The target was a bacterial DUF5680 domain-containing protein, possibly a single domain of it, with the sequence: MRTFAHRLPPSCRTRQLEYRDGLFFYRGVYVGMGYFVGQEIVYYEDQPGWSMSYAGGVVPAISNRVEIGTIYIFLRMALRHVPADQPYRGPQLFRDGLYLYTNHSQGTLDDFSGHEIIACDQHKVYELQYAGGFLR

The starting binder was a nanobody of 120 residues: EVQLVESGGGLVQPGGSLRLSCAASGFTFDDYAMAWFRQAPGKEREFVAESVWEGVTDYGASVVGRFTMSRDDSKNTVYLQMNSLRAEDTAVYYCAASLLPVSRLNLYYWGQGTLVTVSS

Computed backbone of the complex, before any changes:
Amino acid sequence: MRTFAHRLPPSCRTRQLEYRDGLFFYRGVYVGMGYFVGQEIVYYEDQPGWSMSYAGGVVPAISNRVEIGTIYIFLRMALRHVPADQPYRGPQLFRDGLYLYTNHSQGTLDDFSGHEIIACDQHKVYELQYAGGFLR
Amino acid sequence: EVQLVESGGGLVQPGGSLRLSCAASGFTFDDYAMAWFRQAPGKEREFVAESVWEGVTDYGASVVGRFTMSRDDSKNTVYLQMNSLRAEDTAVYYCAASLLPVSRLNLYYWGQGTLVTVSS
């Protein structure tokens, strides 16, 4: 999907990424920044085969850009430790300093749901829910 | 078209310093995390540093304390100051960009790379 995103506030812009590796094609689309909603689709031989949808973000009480950025750099740190057998979000547990990432999922790649939380000093600062599976 | 152009690589003695630059164009810079990766011969690409926005930065364990990444959003440019260089820092260094707030690790736009050689 193509949008006219130039010069809109970050929370209003639709963001898109695409990636091709052999017969697989990935497309991700999302909107928002502090709170965001999106979808990923994987195509095999140009037929849609798998998808995941998600919604979440930094808790509403946190609106300072440095605080949001700090949460997101920790999130990205956690997501660099993704296990190969459950590649849709991060590991079950990841800690760095006062930050703790947890990810609770049910099911497997073909039919799953879950949610991830980041806590700072035991207070929730971020939360995201997701679900997906093979398309048929 | 997204473009990332690295510069500043070269030959340096152990213990020396280099500063890499990466000029970015073709995207709204504020929407992206910017990162440095490196790849030594025969090894997989290694995370070096990432900056979400000015002042928000993370480092790989092998370079923390020696390398400093900075980001100038007004110039669409990132820098990597590399100090106390060692032979094992020899690699091609890549600038990379990845959409915020969350992107998969393998969905970066990549620059062409700049070679850093640390040798006597």

The site combined a helical face of the target, carrying R65, I73, R76 and R80, with strands bearing R15, L17, Y26, Y30, F36 and E40. Acidic residues of the binder's CDR1 and CDR2 paired with target arginines, while its largely hydrophobic CDR3 lay against aromatic and aliphatic side chains. Residues are numbered sequentially along each chain, without an antibody numbering scheme. Every structure and effect described here was predicted, and none rests on a binding measurement. Each mutant was made from, and compared with, the best design at that point, called the template.

For the D58L mutant, the predicted affinity held steady. In CDR2, D58 had touched the target's I73 and formed a salt bridge with R80. Leucine kept the I73 contact and exchanged the bridge for packing against M77. Polar and nonpolar side chains both found partners here, so the gain may have offset the loss. The template was retained.

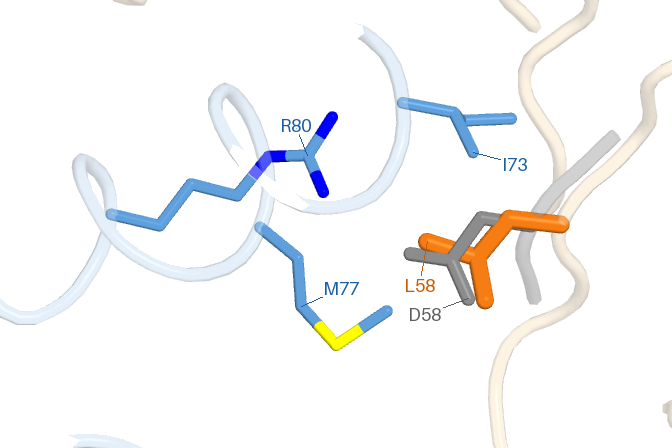
The binder's D58L replacement is shown with target residues I73, M77 and R80, with the old side chain gray, the new one orange and the target's residues blue. Dashes in these pictures mark polar contacts in a single prediction; the text counts only contacts that most of the models share.

The computed verdict on V56A with S98T was unchanged binding. In CDR2, V56 had rested on the target's V66, G69 and I73, whereas the smaller alanine lay against T70 and made a backbone hydrogen bond to it. In CDR3, threonine lost the hydrogen bond from S98 to the target's R76, although the binder's N106 acquired one. Neither replacement was kept.

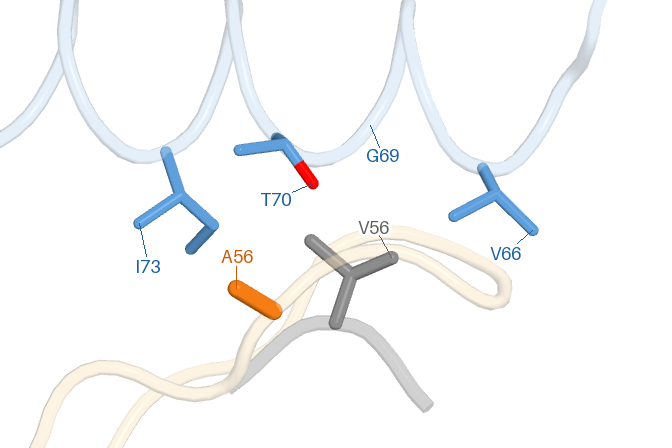
V56A is shown with target residues V66, G69, T70 and I73.

With L99D swapped in, the nanobody ended up a weaker binder in the model. This CDR3 leucine had packed against the target's R15, Q16, L17 and Y30, with a backbone hydrogen bond to R76. Aspartate retained only the contacts with L17 and Y30. A carboxylate is costly to strip of water, and placing one against these largely nonpolar neighbors probably added to the loss of the hydrogen bond. Leucine stayed.

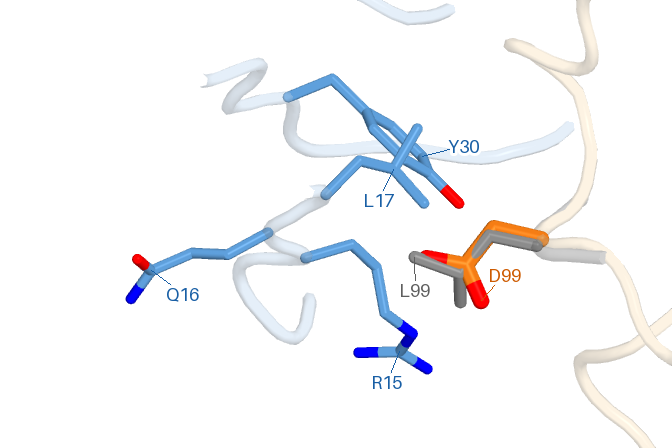
L99D is shown with target residues R15, Q16, L17 and Y30.

On this target, the CDR3 pair L100F and R104L was predicted to be a probable wash. Phenylalanine preserved the leucine's backbone hydrogen bond to the target's Y30 and its packing on M33, and also reached Y72. Leucine at 104 still lay against the target's Y26 and E40, but gave up the salt bridge to E40 and the hydrogen bonds to the backbone of P87 and Y88. Those polar contacts were either worth little or compensated by the new packing. The template stood.

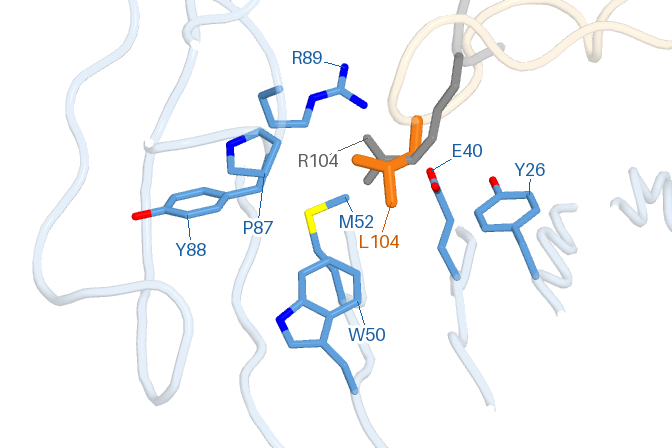
R104L is shown with target residues Y26, E40, W50, M52, P87, Y88 and R89.

Together, V56A in CDR2 and L100P in CDR3 strengthened predicted binding. Alanine again moved its contacts to the target's T70. Proline gave up Y30 and M33 to lie against Y72, and the pose shifted. In CDR1, the binder's D30 gained a backbone hydrogen bond to the target's R65, and its Y32 bonded to the backbone of Q16. Proline restricts the backbone and may have held CDR3 in a shape suited to this pose. The earlier neutral mutant containing V56A pointed toward L100P, but neither replacement was tested alone. Both entered the template.

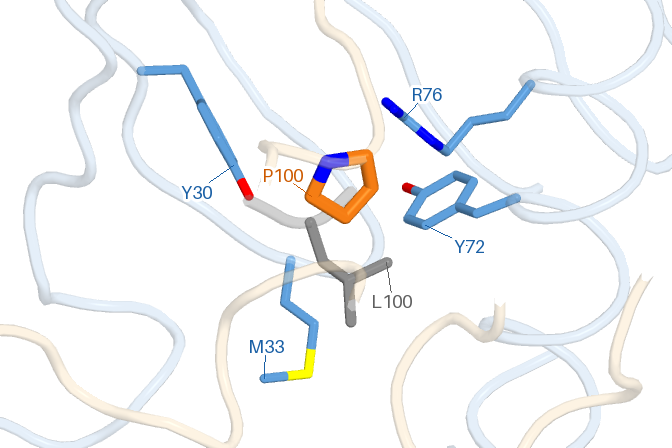
L100P is shown with target residues Y30, M33, Y72 and R76.

For the P101V mutant, the modelled affinity improved. In the shifted pose, this CDR3 proline had contacted the target's Y30, F36 and Y54. Valine kept Y30, F36 and a backbone hydrogen bond to R89, and traded Y54 for Y72 and L75. Its branched side chain suited these hydrophobic surroundings, and removing the second of two consecutive prolines may have let the loop settle more easily. Although the binder's S98 lost its hydrogen bond to R76, this mutant became the template.

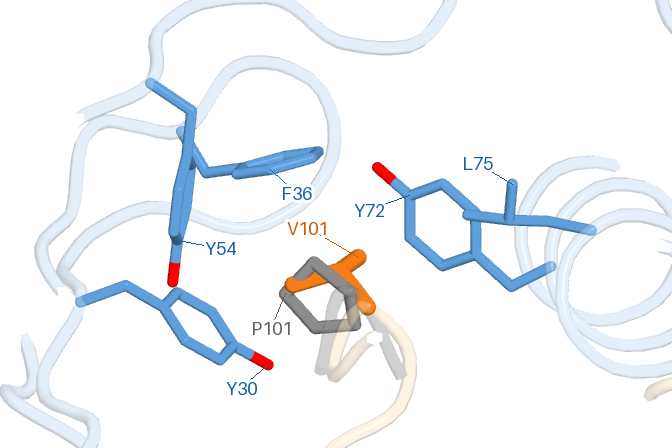
P101V is shown with target residues Y30, F36, Y54, Y72 and L75.

The verdict on V52I was no change in predicted binding. In CDR2, isoleucine touched the same helical target residues as valine, namely G69, Y72 and I73. The extra carbon was accommodated but found no new partner, and the replacement was set aside.

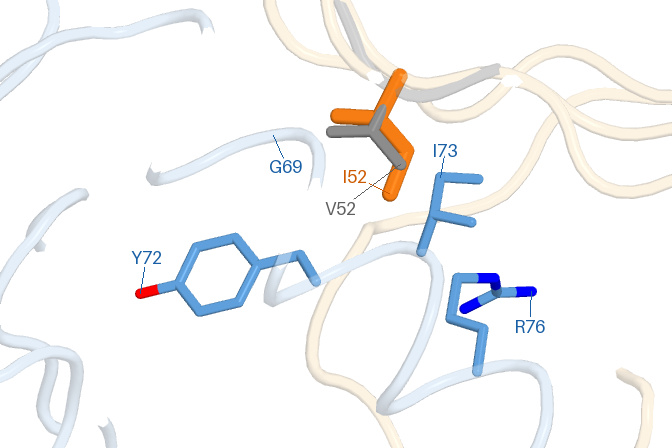
V52I is shown with target residues G69, Y72, I73 and R76.

Swapping in D30S and V101P left the nanobody a weaker predicted binder. Serine in CDR1 preserved the backbone hydrogen bond to the target's R65. The restored proline kept its contacts with the target's Y30, F36 and R89 but lost Y72 and L75. Since this reversed the preceding gain at 101, proline was the likelier cause. The template was unchanged.

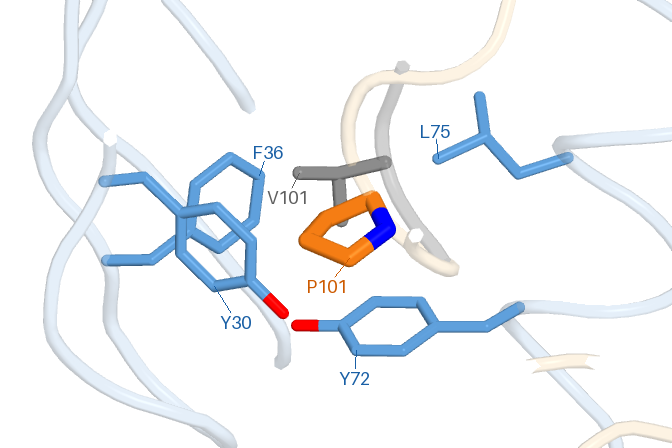
V101P is shown with target residues Y30, F36, Y72 and L75.

D30S alone came out as a probable wash in the calculation. The hydrogen bond to the target's R65 persisted, as was reasonable for a contact made through the backbone. Serine was not adopted, but its neutrality supported the inference that proline had caused the previous decline.

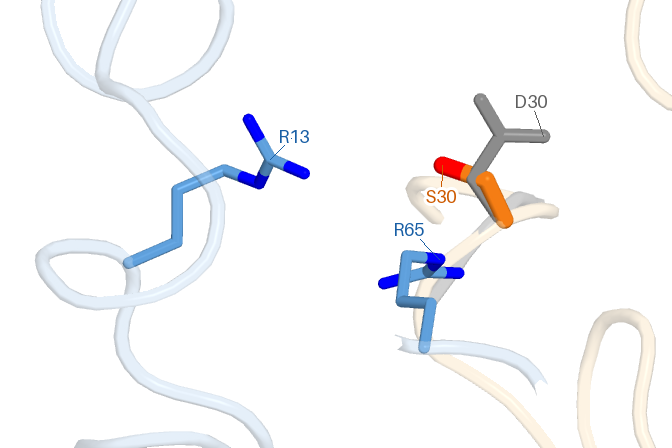
D30S is shown with target residues R13 and R65.

Combining D30S in CDR1 with R104V in CDR3 left predicted binding as it was. Serine again maintained the bond to the target's R65. In this template, R104 had offered only a hydrogen bond to the backbone of the target's P87. Valine instead packed against the target's Y26, E40 and W50 and made a backbone hydrogen bond to E40. As with leucine earlier, a nonpolar residue seemed an adequate substitute, but the pair was not kept.

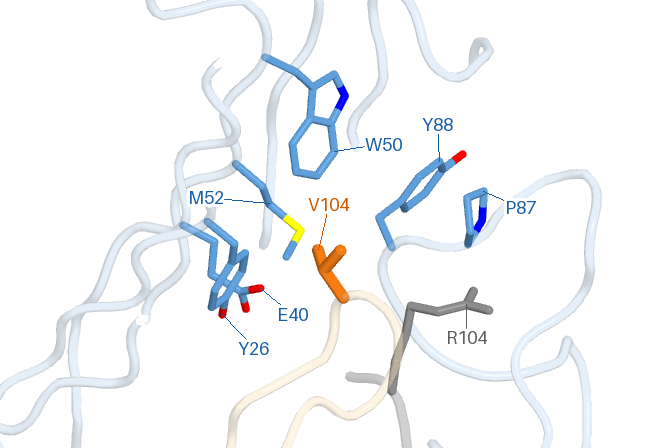
R104V is shown with target residues Y26, E40, W50, M52, P87 and Y88, with the old binder laid onto the new pose.

For the V101E mutant, the computed affinity stayed level. Glutamate lost the target's Y72 and L75, kept Y30, F36 and R89, and formed a salt bridge with R15, which the binder's D31 relinquished. A nearby counter-charge probably made the acid tolerable. Proline had lost the same packing and fared worse, which suggested that backbone freedom or the new bridge made the difference. Valine remained.

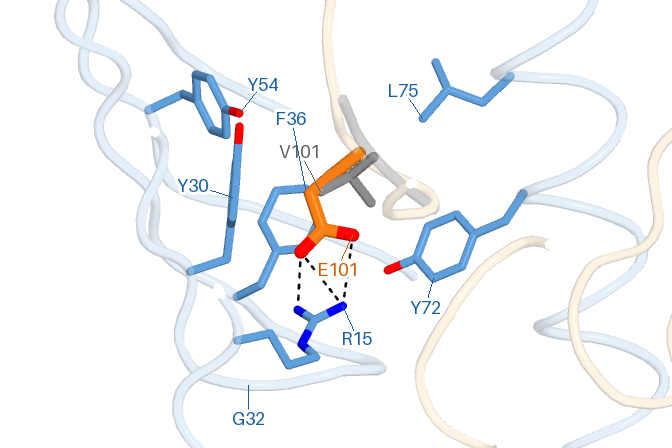
V101E is shown with target residues R15, Y30, G32, F36, Y54, Y72 and L75.

The modelled verdict on L99Y with V101F was unaltered binding. Tyrosine lost the leucine's contacts with the target's R15, Q16 and L17 but kept Y30 and, unlike aspartate, the backbone hydrogen bond to R76. Phenylalanine lay among the target's Y30, F36 and Y72, exchanging L75 for M33. The site appeared to admit larger rings without rewarding them overall, and the template was retained.

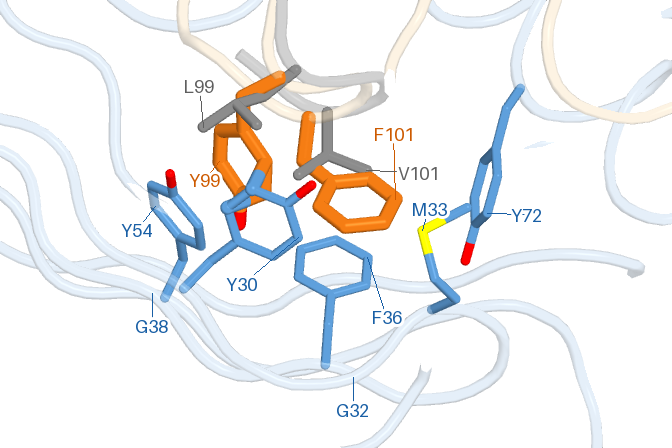
V101F and L99Y are shown with target residues Y30, G32, M33, F36, G38, Y54 and Y72.

With V52I and S103G swapped in, the nanobody emerged as a stronger predicted binder. Isoleucine now packed against the target's Y72, I73 and R76, leaving G69. Position 103 in CDR3 only grazed the target as either serine or glycine, but the neighboring V102 gained a backbone hydrogen bond to R76, and the binder's D30 formed a salt bridge with R65. V52I alone had been neutral on the same template, so the gain apparently required glycine, by itself or in combination. Glycine permits backbone angles unfavorable to other residues and may have helped the loop turn toward R76. Both replacements were carried forward.

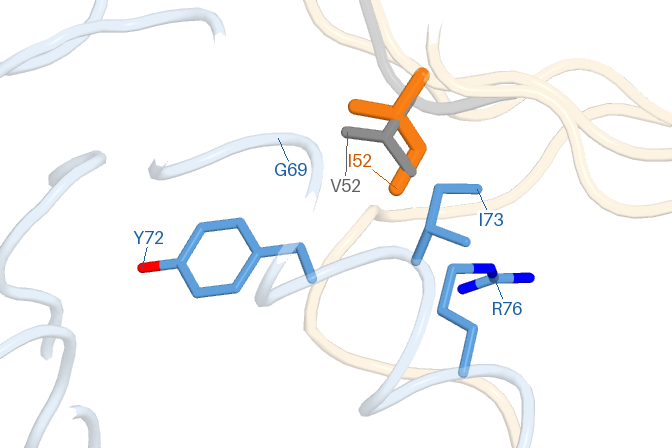
V52I is shown with target residues G69, Y72, I73 and R76.

For Y32I with Y109W, the prediction was a large impairment. In CDR1, Y32 had hydrogen-bonded to the backbone of the target's Q16, whereas isoleucine made no lasting contact. In CDR3, Y109 had packed on the target's L17 and E18 and bonded to the backbone of E18, whereas tryptophan kept only L17. The salt bridges from the binder's D30 to R65 and D31 to R13 also disappeared. The tyrosine hydroxyls had probably fastened the binder along this strand, although their separate contributions could not be resolved. Both tyrosines stayed.

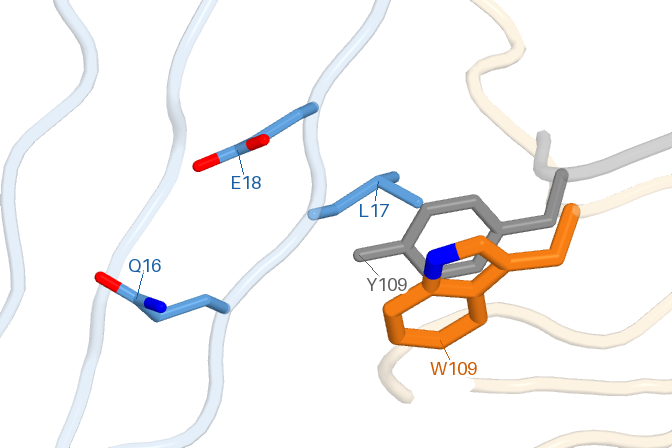
Y109W is shown with target residues Q16, L17 and E18.

A33T in CDR1 and S51T in CDR2 together made no difference to predicted binding. Threonine at 33 rested against the target's R76 as alanine had, and threonine at 51 lost only a glancing contact with I73. These small changes left the main interactions intact and were not adopted.

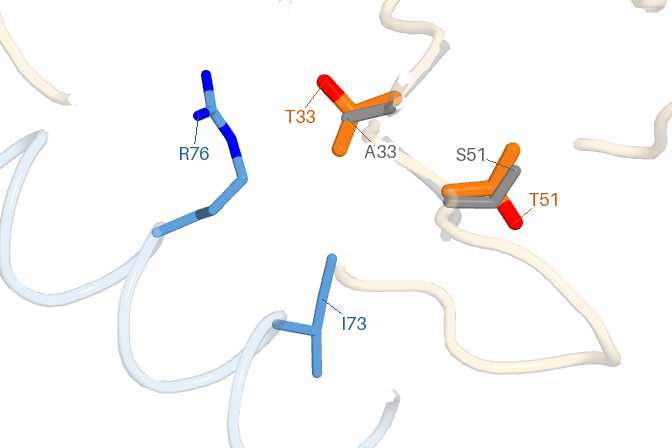
A33T and S51T are shown with target residues I73 and R76.

The best design therefore carried V52I, V56A, L100P, P101V and S103G. It was predicted to bind far better than the starting nanobody, and its interface was modelled with confidence.

Its sequence was: EVQLVESGGGLVQPGGSLRLSCAASGFTFDDYAMAWFRQAPGKEREFVAESIWEGATDYGASVVGRFTMSRDDSKNTVYLQMNSLRAEDTAVYYCAASLPVVGRLNLYYWGQGTLVTVSS

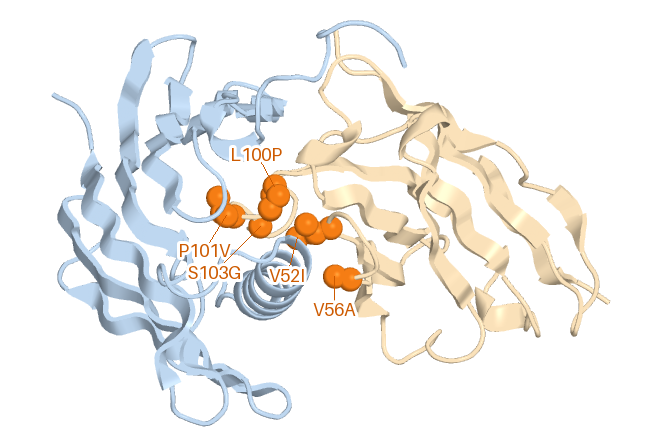
The whole final complex is shown with the target pale blue, the binder pale orange and the side chains that differ from the start as orange spheres.

The predictions favored a binder that met the target's arginines with acids and its aromatic surface with a suitably shaped, hydrophobic CDR3. In the final model, the binder's D31 paired with R13 and R15, D30 and E54 with R65, E50 with R76 and R80, and D58 with R80, although the acids at 30 and 58 had been replaceable in earlier templates. The binder's I52 and W53 covered the helix around Y72, while Y108 and the backbone of L99 and V102 hydrogen-bonded to R76.

Within CDR3, the preferred pattern was an uncharged, hydrophobic residue at 99, proline at 100 (with alanine at 56), valine at 101 and glycine at 103 (with isoleucine at 52). Position 104 was permissive, and extra bulk at 99 to 101 brought no net gain in the combinations tried. The predictions argued against aspartate at 99, against proline at 101 following P100, and most strongly against replacing both Y32 and Y109, the tyrosines that bonded to the target's strand backbone at Q16 and E18.